# Substitutions in a nanobody directed at an archaeal HIT family protein

An aspartate on a helix of the target, an archaeal HIT family protein, was the most distinctive residue of the site. The starting nanobody (VHH) gathered its CDR2 loop around this acid, while CDR3 reached a nonpolar stretch further along the helix and a neighbouring loop. All structures and effects on binding described here came from computation, and none from experiment.

Target sequence: MNDCIFCKIIEKQIPSTIIYEDTVVLGILDINPANKGHVLIIVKNHYPDTITTPEDEFVSVMAATKMIAKATITALGADAYNIIINNGKASGQVIPHLHVHIVPRFPDDGLHLEWPHKKYAEGEIDEIAGKIRGELE

Starting nanobody: QVQLQESGGGLVQAGGSLRLSCAASGYSVSDYNSGWYRQAPGKEREFVAAITFGGSTAYADSVKGRFTISRDNAKNTVYLQMNSLKPEDTAVYYCAADDPYRPGRMYWGQGTQVTVSS

A model of the two together, with the target as the first chain:
């Protein structure tokens, strides 16, 4: 709350370049962009991640993300884009306040979002699938 | 055809209370996000409170604990209960709404004046 930079930005205590605002979200440009035009879509209430965000607020966040992504790639002439939510420290989340990255992409832009490919042991994929299905109830 | 009509503004002494109403037509308040904004003379319009279509609420820090946003789906009306009013709450208060599935357009009422005297 008091230590959250996004909460301070939402309350206008820290300046930002705002490109969109509605009753649920604020859209700003990242001042340390991965590529020029890197947008952050920030939920106004403080929730640390996707799972803790109420569904109705998450709907508004993602609808705004879709609309702003279209505006962003059109404005920058980009053919590709990433939409990224980092949830938890292991995924690279630095600020524990839900925000969505929109990163416009260009050929040979130097960004690498690759990961190594791992393999399942025999039967393991079906076991894991069963565990996940069991938690969906 | 979306229309928002505020009422309930007026003059009140510091420490007093007011309830603002926003009557909506052309949509159901249970389907839209709703909010209240305010604008004091010479200042930018600022966020006050929101209630989403699913009922989640948000408040500006300056009004937390004093203001409550609510709605009555049967009357298609959004409310702002304002308690412990301060002179710095003096502003024109605007009701706002947006469609959570088709963002980009906010609908606004005409505003209602709230004046808090010391």
């Amino acid at each position: 709350m008091n230590d959250c930079i996004f909460c301070k930005i939402i309350e206008k205590q820290i300046p930002s370049t705002i490109i969109y605002e509605d009753t649920v979200v604020l859209g700003i440009l990242d001042i340390n962009p991965a590529n020029k035009g890197h947008v952050l879509i920030i939920v106004k209430n403080h929730y640390p991640d996707t799972i803790t965000t109420p569904e109705d607020e998450f709907v508004s966040v993602m609808a705004a993300t879709k609309m702003i992504a279209k505006a962003t790639i059109t404005a920058l002439g980009a053919d590709a884009y990433n939409i990224i939510i980092n949830n938890g420290k292991a995924s690279g989340q630095v600020i524990p306040h839900l925000h969505v990255h929109i990163v416009p992409r260009f050929p040979d832009d130097g960004l690498h979002l690759e990961w190594p490919h791992k393999k399942y042991a025999e039967g393991e994929i079906d076991e894991i699938a069963g565990k996940i299905r069991g938690e969906l109830e | 055809q979306v229309q928002l009509q505020e009422s309930g503004g007026g003059l009140v002494q510091a420490g007093g209370s007011l309830r603002l109403s926003c009557a909506a037509s052309g949509y159901s308040v249970s389907d839209y996000n709703s909010g209240w904004y305010r604008q004091a003379p010479g200042k930018e319009r600022e966020f006050v409170a929101a209630i989403t279509f699913g009922g989640s609420t948000a408040y500006a820090d300056s009004v937390k604990g004093r203001f409550t946003i609510s709605r009555d789906n049967a009357k298609n009306t959004v409310y702002l209960q304002m308690n412990s009013l301060k002179p710095e709450d003096t502003a024109v208060y605007y009701c706002a709404a947006d469609d959570p599935y088709r963002p980009g357009r906010m609908y606004w009422g005409q505003g209602t004046q709230v004046t808090v005297s010391s």

Residues are numbered sequentially along each chain, without an antibody numbering scheme. Substitutions always refer to the nanobody, and each trial was built on and compared with the current lead, initially the starting design.

## 1. T57V+D98P

In CDR2, T57 made a backbone hydrogen bond to target N45. In CDR3, D98 hydrogen-bonded to target T23 and lay near the like-charged target D22. With both replaced, the variant was a far poorer predicted binder, and no reliable pose emerged. Valine could in principle have kept a backbone bond, whereas proline removes a polar side chain and constrains the loop, but the two effects were not separated.

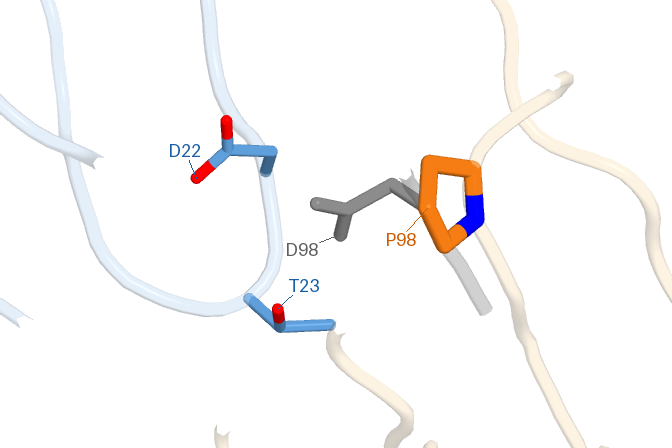
D98P beside target D22 and T23, with the old side chain gray, the new one orange and target residues blue. Here and below, any dashes link polar atoms that lie close in one sampled model; a bond that most other predictions lack is treated as absent in the text.

## 2. G54N+P100I

G54 in CDR2 only grazed target D56, and P100 in CDR3 lay at the margin of target V59, S60 and A63. Substituting them was expected to reduce affinity sharply, and the complex could not be modelled with confidence. Such slight contacts did not explain the loss, although glycine and proline often set the shape of a loop.

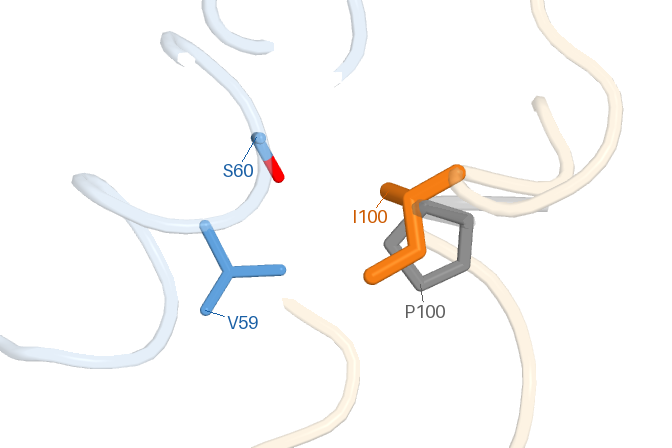
P100I with target V59 and S60.

## 3. S56D+D98S

Nanobody S56 hydrogen-bonded to target D56 through both backbone and side chain and rested against target E57, while D98 bonded to target T23. The pair gave a poorer predicted binder. The new aspartate still touched target P54, D56 and E57, but without the hydrogen bonds, and S98 scarcely reached target T23. Repulsion from the two target acids and the missing bonds probably outweighed a new backbone bond from nanobody G104 to target Y20.

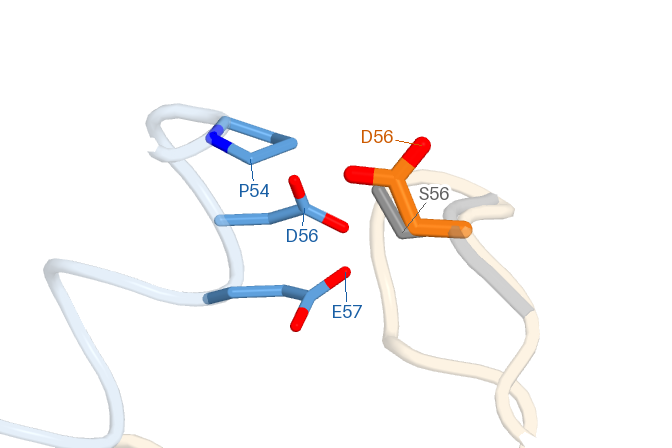
S56D among target P54, D56 and E57.

## 4. D98R+P103L

This trial altered CDR3 at D98, the partner of target T23, and at P103, which lay against target A63 and M67 on the helix. The variant was a much poorer predicted binder and had no dependable pose. Arginine might have complemented target D22, but its length, or the loss of the proline ring, may have disrupted the loop.

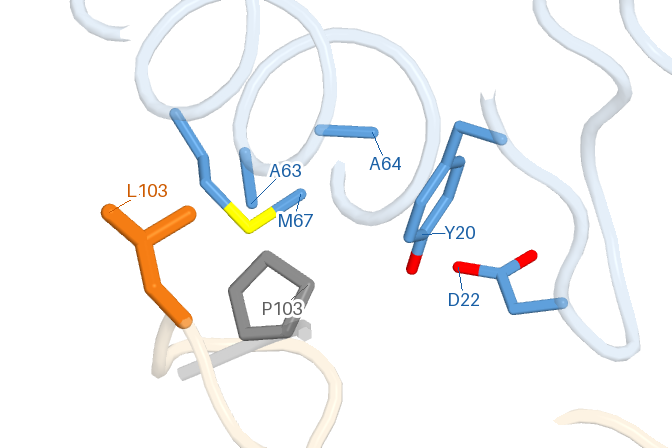
P103L, overlaid on the earlier design's pose, with target Y20, D22, A63, A64 and M67.

## 5. S56T+M106I

S56 was hydrogen-bonded to target D56 and touched target E57, and M106 in CDR3 leaned on target D22. Together the substitutions were expected to enhance affinity, and the variant became the current lead. T56 and I106 preserved those contacts, and nanobody G104 gained a backbone hydrogen bond to target Y20. Both new residues branch at the beta carbon and may have steadied their loops, with threonine retaining the hydroxyl that suits a carboxylate.

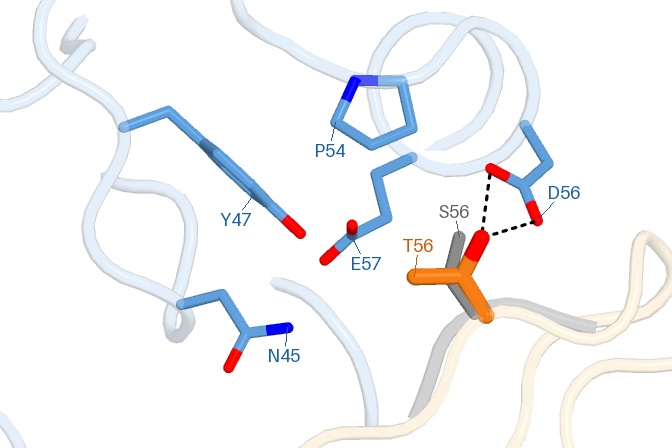
S56T with target N45, Y47, P54, D56 and E57.

## 6. T56D+I106M

Here T56, bonded to target D56, became aspartate, and I106, against target D22, reverted to methionine. A large reduction in affinity was expected, and no trustworthy pose was found. The variant differed from the starting design only by the aspartate, which supported the inference that a negative charge is ill suited beside target D56 and E57.

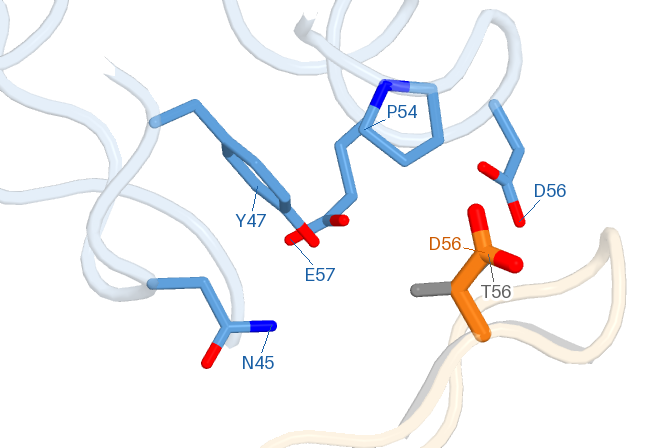
T56D, superposed on the earlier design's pose, with target N45, Y47, P54, D56 and E57.

## 7. F53W+D98N

F53 in CDR2 covered target D56 and V59. In the current lead, D98 touched target D22 and bonded to both the backbone and side chain of target T23. Predicted affinity was essentially unchanged, and the variant was not adopted. W53 contacted target D56 but no longer V59, while N98 kept a hydrogen bond to target T23. Relief of charge repulsion may have offset the lost contacts.

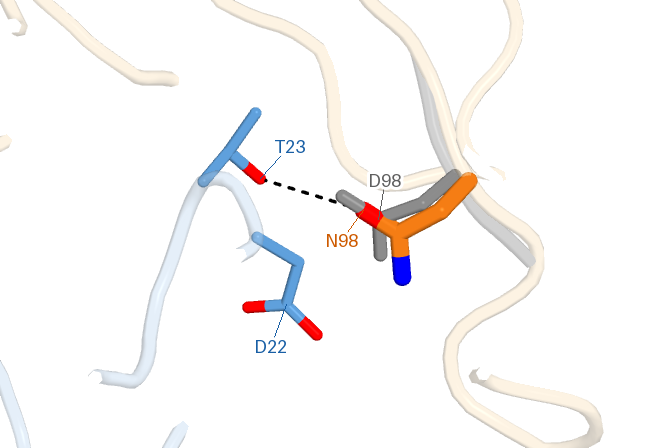
D98N next to target D22 and T23.

## 8. P100L+P103L

Both CDR3 prolines were replaced: P100 skirted the helix, and P103 now sat against target A63, A64 and M67. The result was a poorer predicted binder. L100 only brushed target S60, and L103 retained target A63 and M67 but lost A64. Nanobody D98 gained contact with target T23, but Y101 left target V59 and G104 lost its bond to target Y20. These wider changes suggested that one or both prolines held the loop in shape.

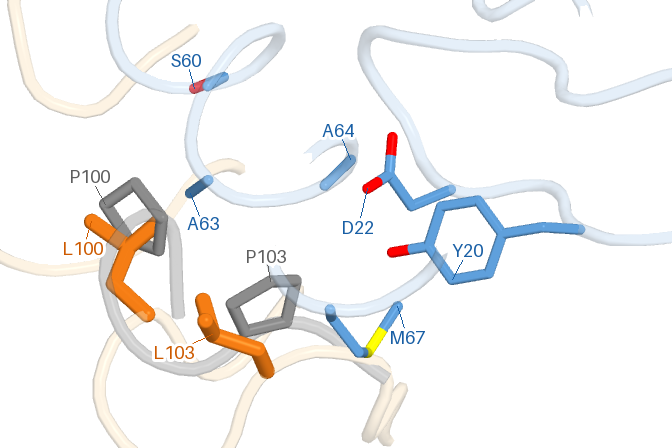
P103L and P100L with target Y20, D22, S60, A63, A64 and M67.

## 9. N33L+P103V

N33 in CDR1 hydrogen-bonded to target S60 and touched target V24, while P103 occupied the nonpolar patch around target A63. These substitutions were expected to reduce affinity greatly, leaving the binding arrangement uncertain. Leucine cannot reproduce the bond to serine, and valine lacks the backbone restraint of proline, so either could have contributed.

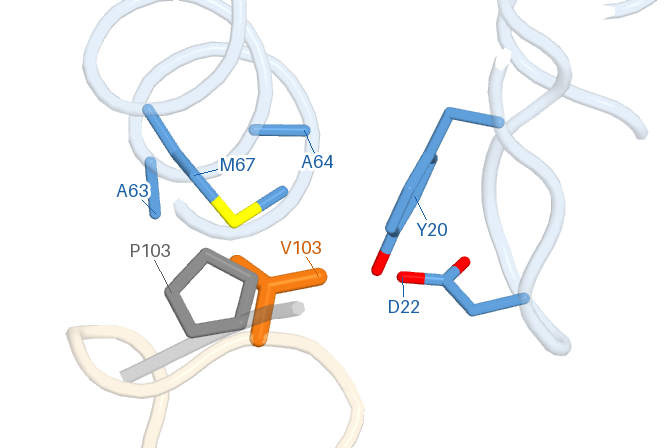
P103V facing target Y20, D22, A63, A64 and M67.

## 10. T52A+G54H

In CDR2, T52 lay against target D56 and hydrogen-bonded to it, while G54 hardly touched that residue. The doubly substituted nanobody was a far poorer predicted binder, with no credible pose. Alanine removed a hydroxyl partner of the target acid, and histidine may have crowded or distorted the turn.

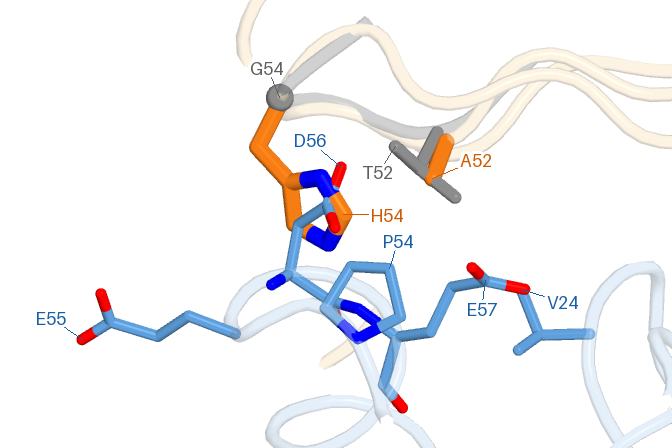
G54H and T52A, placed on the earlier design's pose, with target V24, P54, E55, D56 and E57.

## 11. A58L+Y101E

A58 in CDR2 was barely within reach of target N45, and Y101 in CDR3 rested on target V59. Affinity was expected to fall steeply. L58 made closer contact with target N45, but E101 found no stable partner, and nanobody T56 lost its backbone bond to target D56. Exchanging an aromatic ring for an acid at a nonpolar contact was a plausible cause, although leucine could also have displaced CDR2.

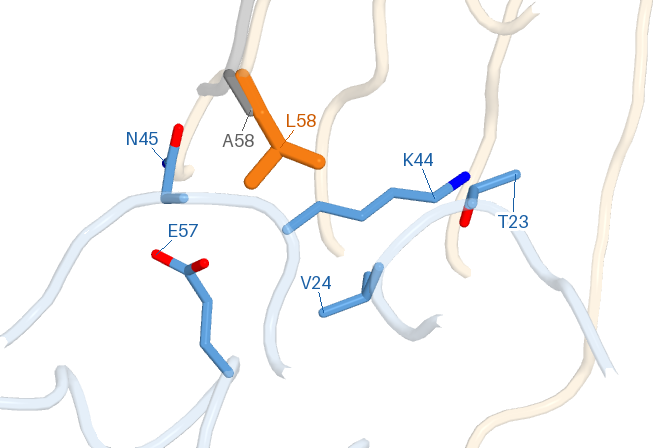
A58L with target T23, V24, K44, N45 and E57.

## 12. P103W+I106R

Larger side chains replaced P103, on target A63, A64 and M67, and I106, on target D22. This was a much poorer predicted binder, for which no pose could be assigned confidently. Tryptophan may have been too bulky for the patch, and any attraction between arginine and target D22 did not rescue the pair.

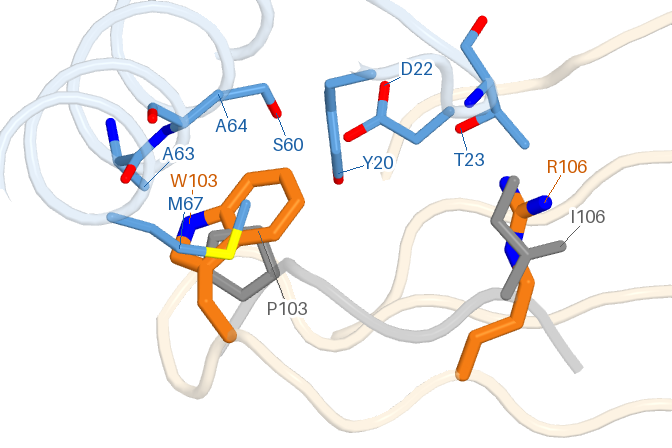
P103W and I106R with target Y20, D22, T23, S60, A63, A64 and M67.

## 13. A50S+T56A

A50 in CDR2 abutted target T23, and T56 bonded to target D56 through backbone and side chain. The combination was expected to reduce affinity substantially. Yet S50 added a hydrogen bond to the backbone of target T23, and nanobody G54 and G55 gained backbone bonds to target D56. A56 kept its backbone bond and its contact with target E57, but lost the side-chain bond. That hydroxyl may have mattered more than the gains, or burying the polar serine may have been costly.

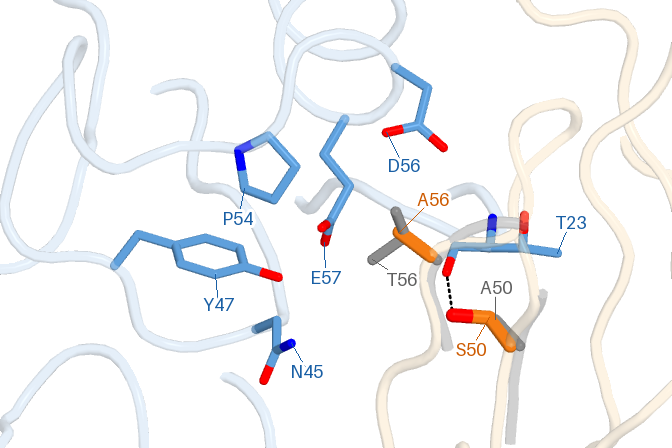
T56A and A50S with target T23, N45, Y47, P54, D56 and E57.

## 14. G54D+Y59F

Both CDR2 residues were peripheral, with G54 grazing target D56 and Y59 grazing target N45. The variant was a far poorer predicted binder and lacked a reliable pose. Aspartate would have brought another negative charge near target D56. However, asparagine and histidine here had also accompanied large predicted losses, so a need for glycine in the turn was the more general, though untested, explanation.

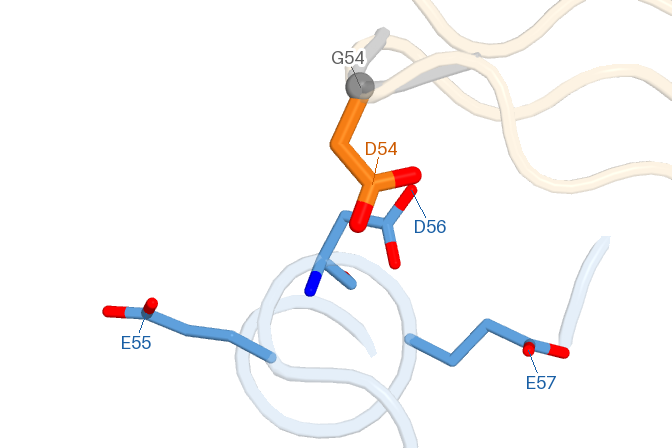
G54D, overlaid on the earlier design's pose, near target E55, D56 and E57.

## 15. D98Q+P103F

D98 engaged target D22 and T23, and P103 lay on the helix at target A63, A64 and M67. Replacing both was expected to reduce affinity severely, and the model settled on no convincing complex. Every variant lacking P103 had fared worse, which suggested a need for its compact ring, although the longer side chain at 98 may have shared the blame.

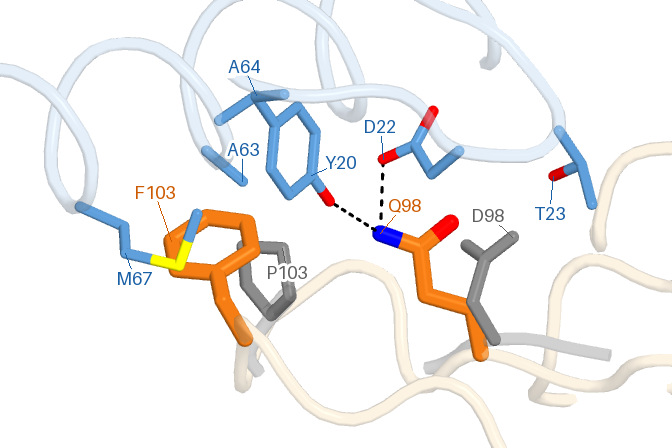
P103F and D98Q with target Y20, D22, T23, A63, A64 and M67.

## 16. A58N+D98N

A58 made only marginal contact with target N45, whereas D98 bonded to target T23 while lying close to the charge of target D22. The variant was a better predicted binder and became the current lead. N58 settled against target N45, N98 only skimmed target D22 and T23, and nanobody framework residue Y37 gained contact with target T23. Added packing and reduced repulsion probably compensated for the lost hydrogen bonds. D98N had brought no net change alongside F53W, so neither substitution could be credited alone.

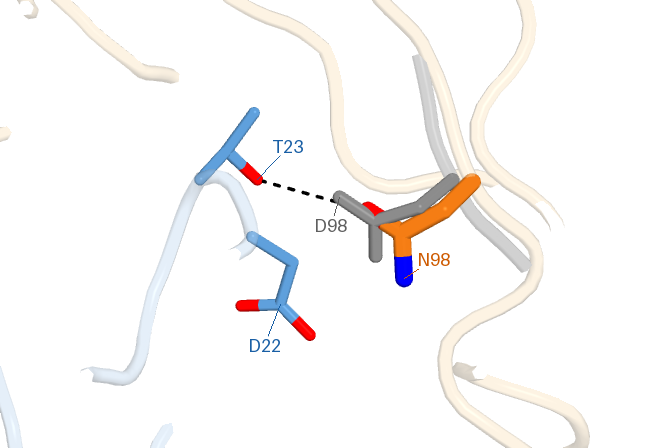
D98N with target D22 and T23.

## The resulting design and the preferences of the site

The best design carried S56T+A58N+D98N+M106I. It was a far better predicted binder than the starting nanobody, although its interface was modelled with only moderate confidence.

Final nanobody: QVQLQESGGGLVQAGGSLRLSCAASGYSVSDYNSGWYRQAPGKEREFVAAITFGGTTNYADSVKGRFTISRDNAKNTVYLQMNSLKPEDTAVYYCAANDPYRPGRIYWGQGTQVTVSS

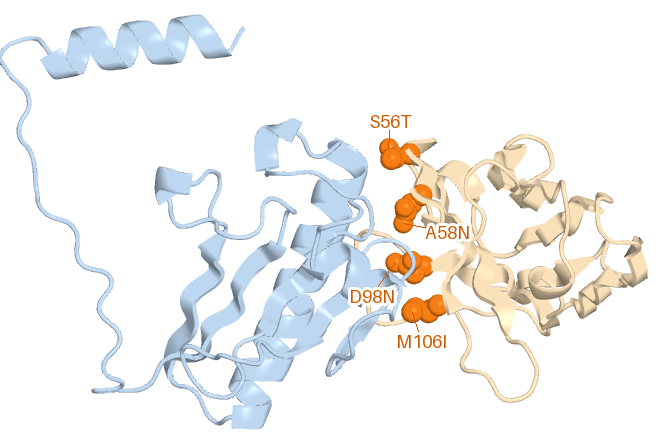
The whole final complex, with the target pale blue, the nanobody pale orange and side chains that differ from the start as orange spheres.

Because substitutions came in pairs, preferences at individual positions remained inferences. Around target D56 and E57, the predictions favored neutral hydroxyl side chains at nanobody positions 52 and 56, with F53 bridging target D56 and V59, and glycine retained at 54. Along the helix, they favored N33 as a partner for target S60, aromatic Y101 on target V59, and compact P103 on target A63, A64 and M67, with P100 left in place.

At the target's loops, the favored arrangement placed small A50 on target T23, I106 on target D22, and a neutral asparagine at 98 near both. Nanobody Y37 touched target T23 and hydrogen-bonded to target K44 and the backbone of target D22, while the T57 backbone and N58 engaged target N45. The predictions argued against introducing acids at nanobody positions 54, 56 or 101, removing the hydroxyls facing target D56, and replacing the CDR2 glycine at 54 or the CDR3 prolines.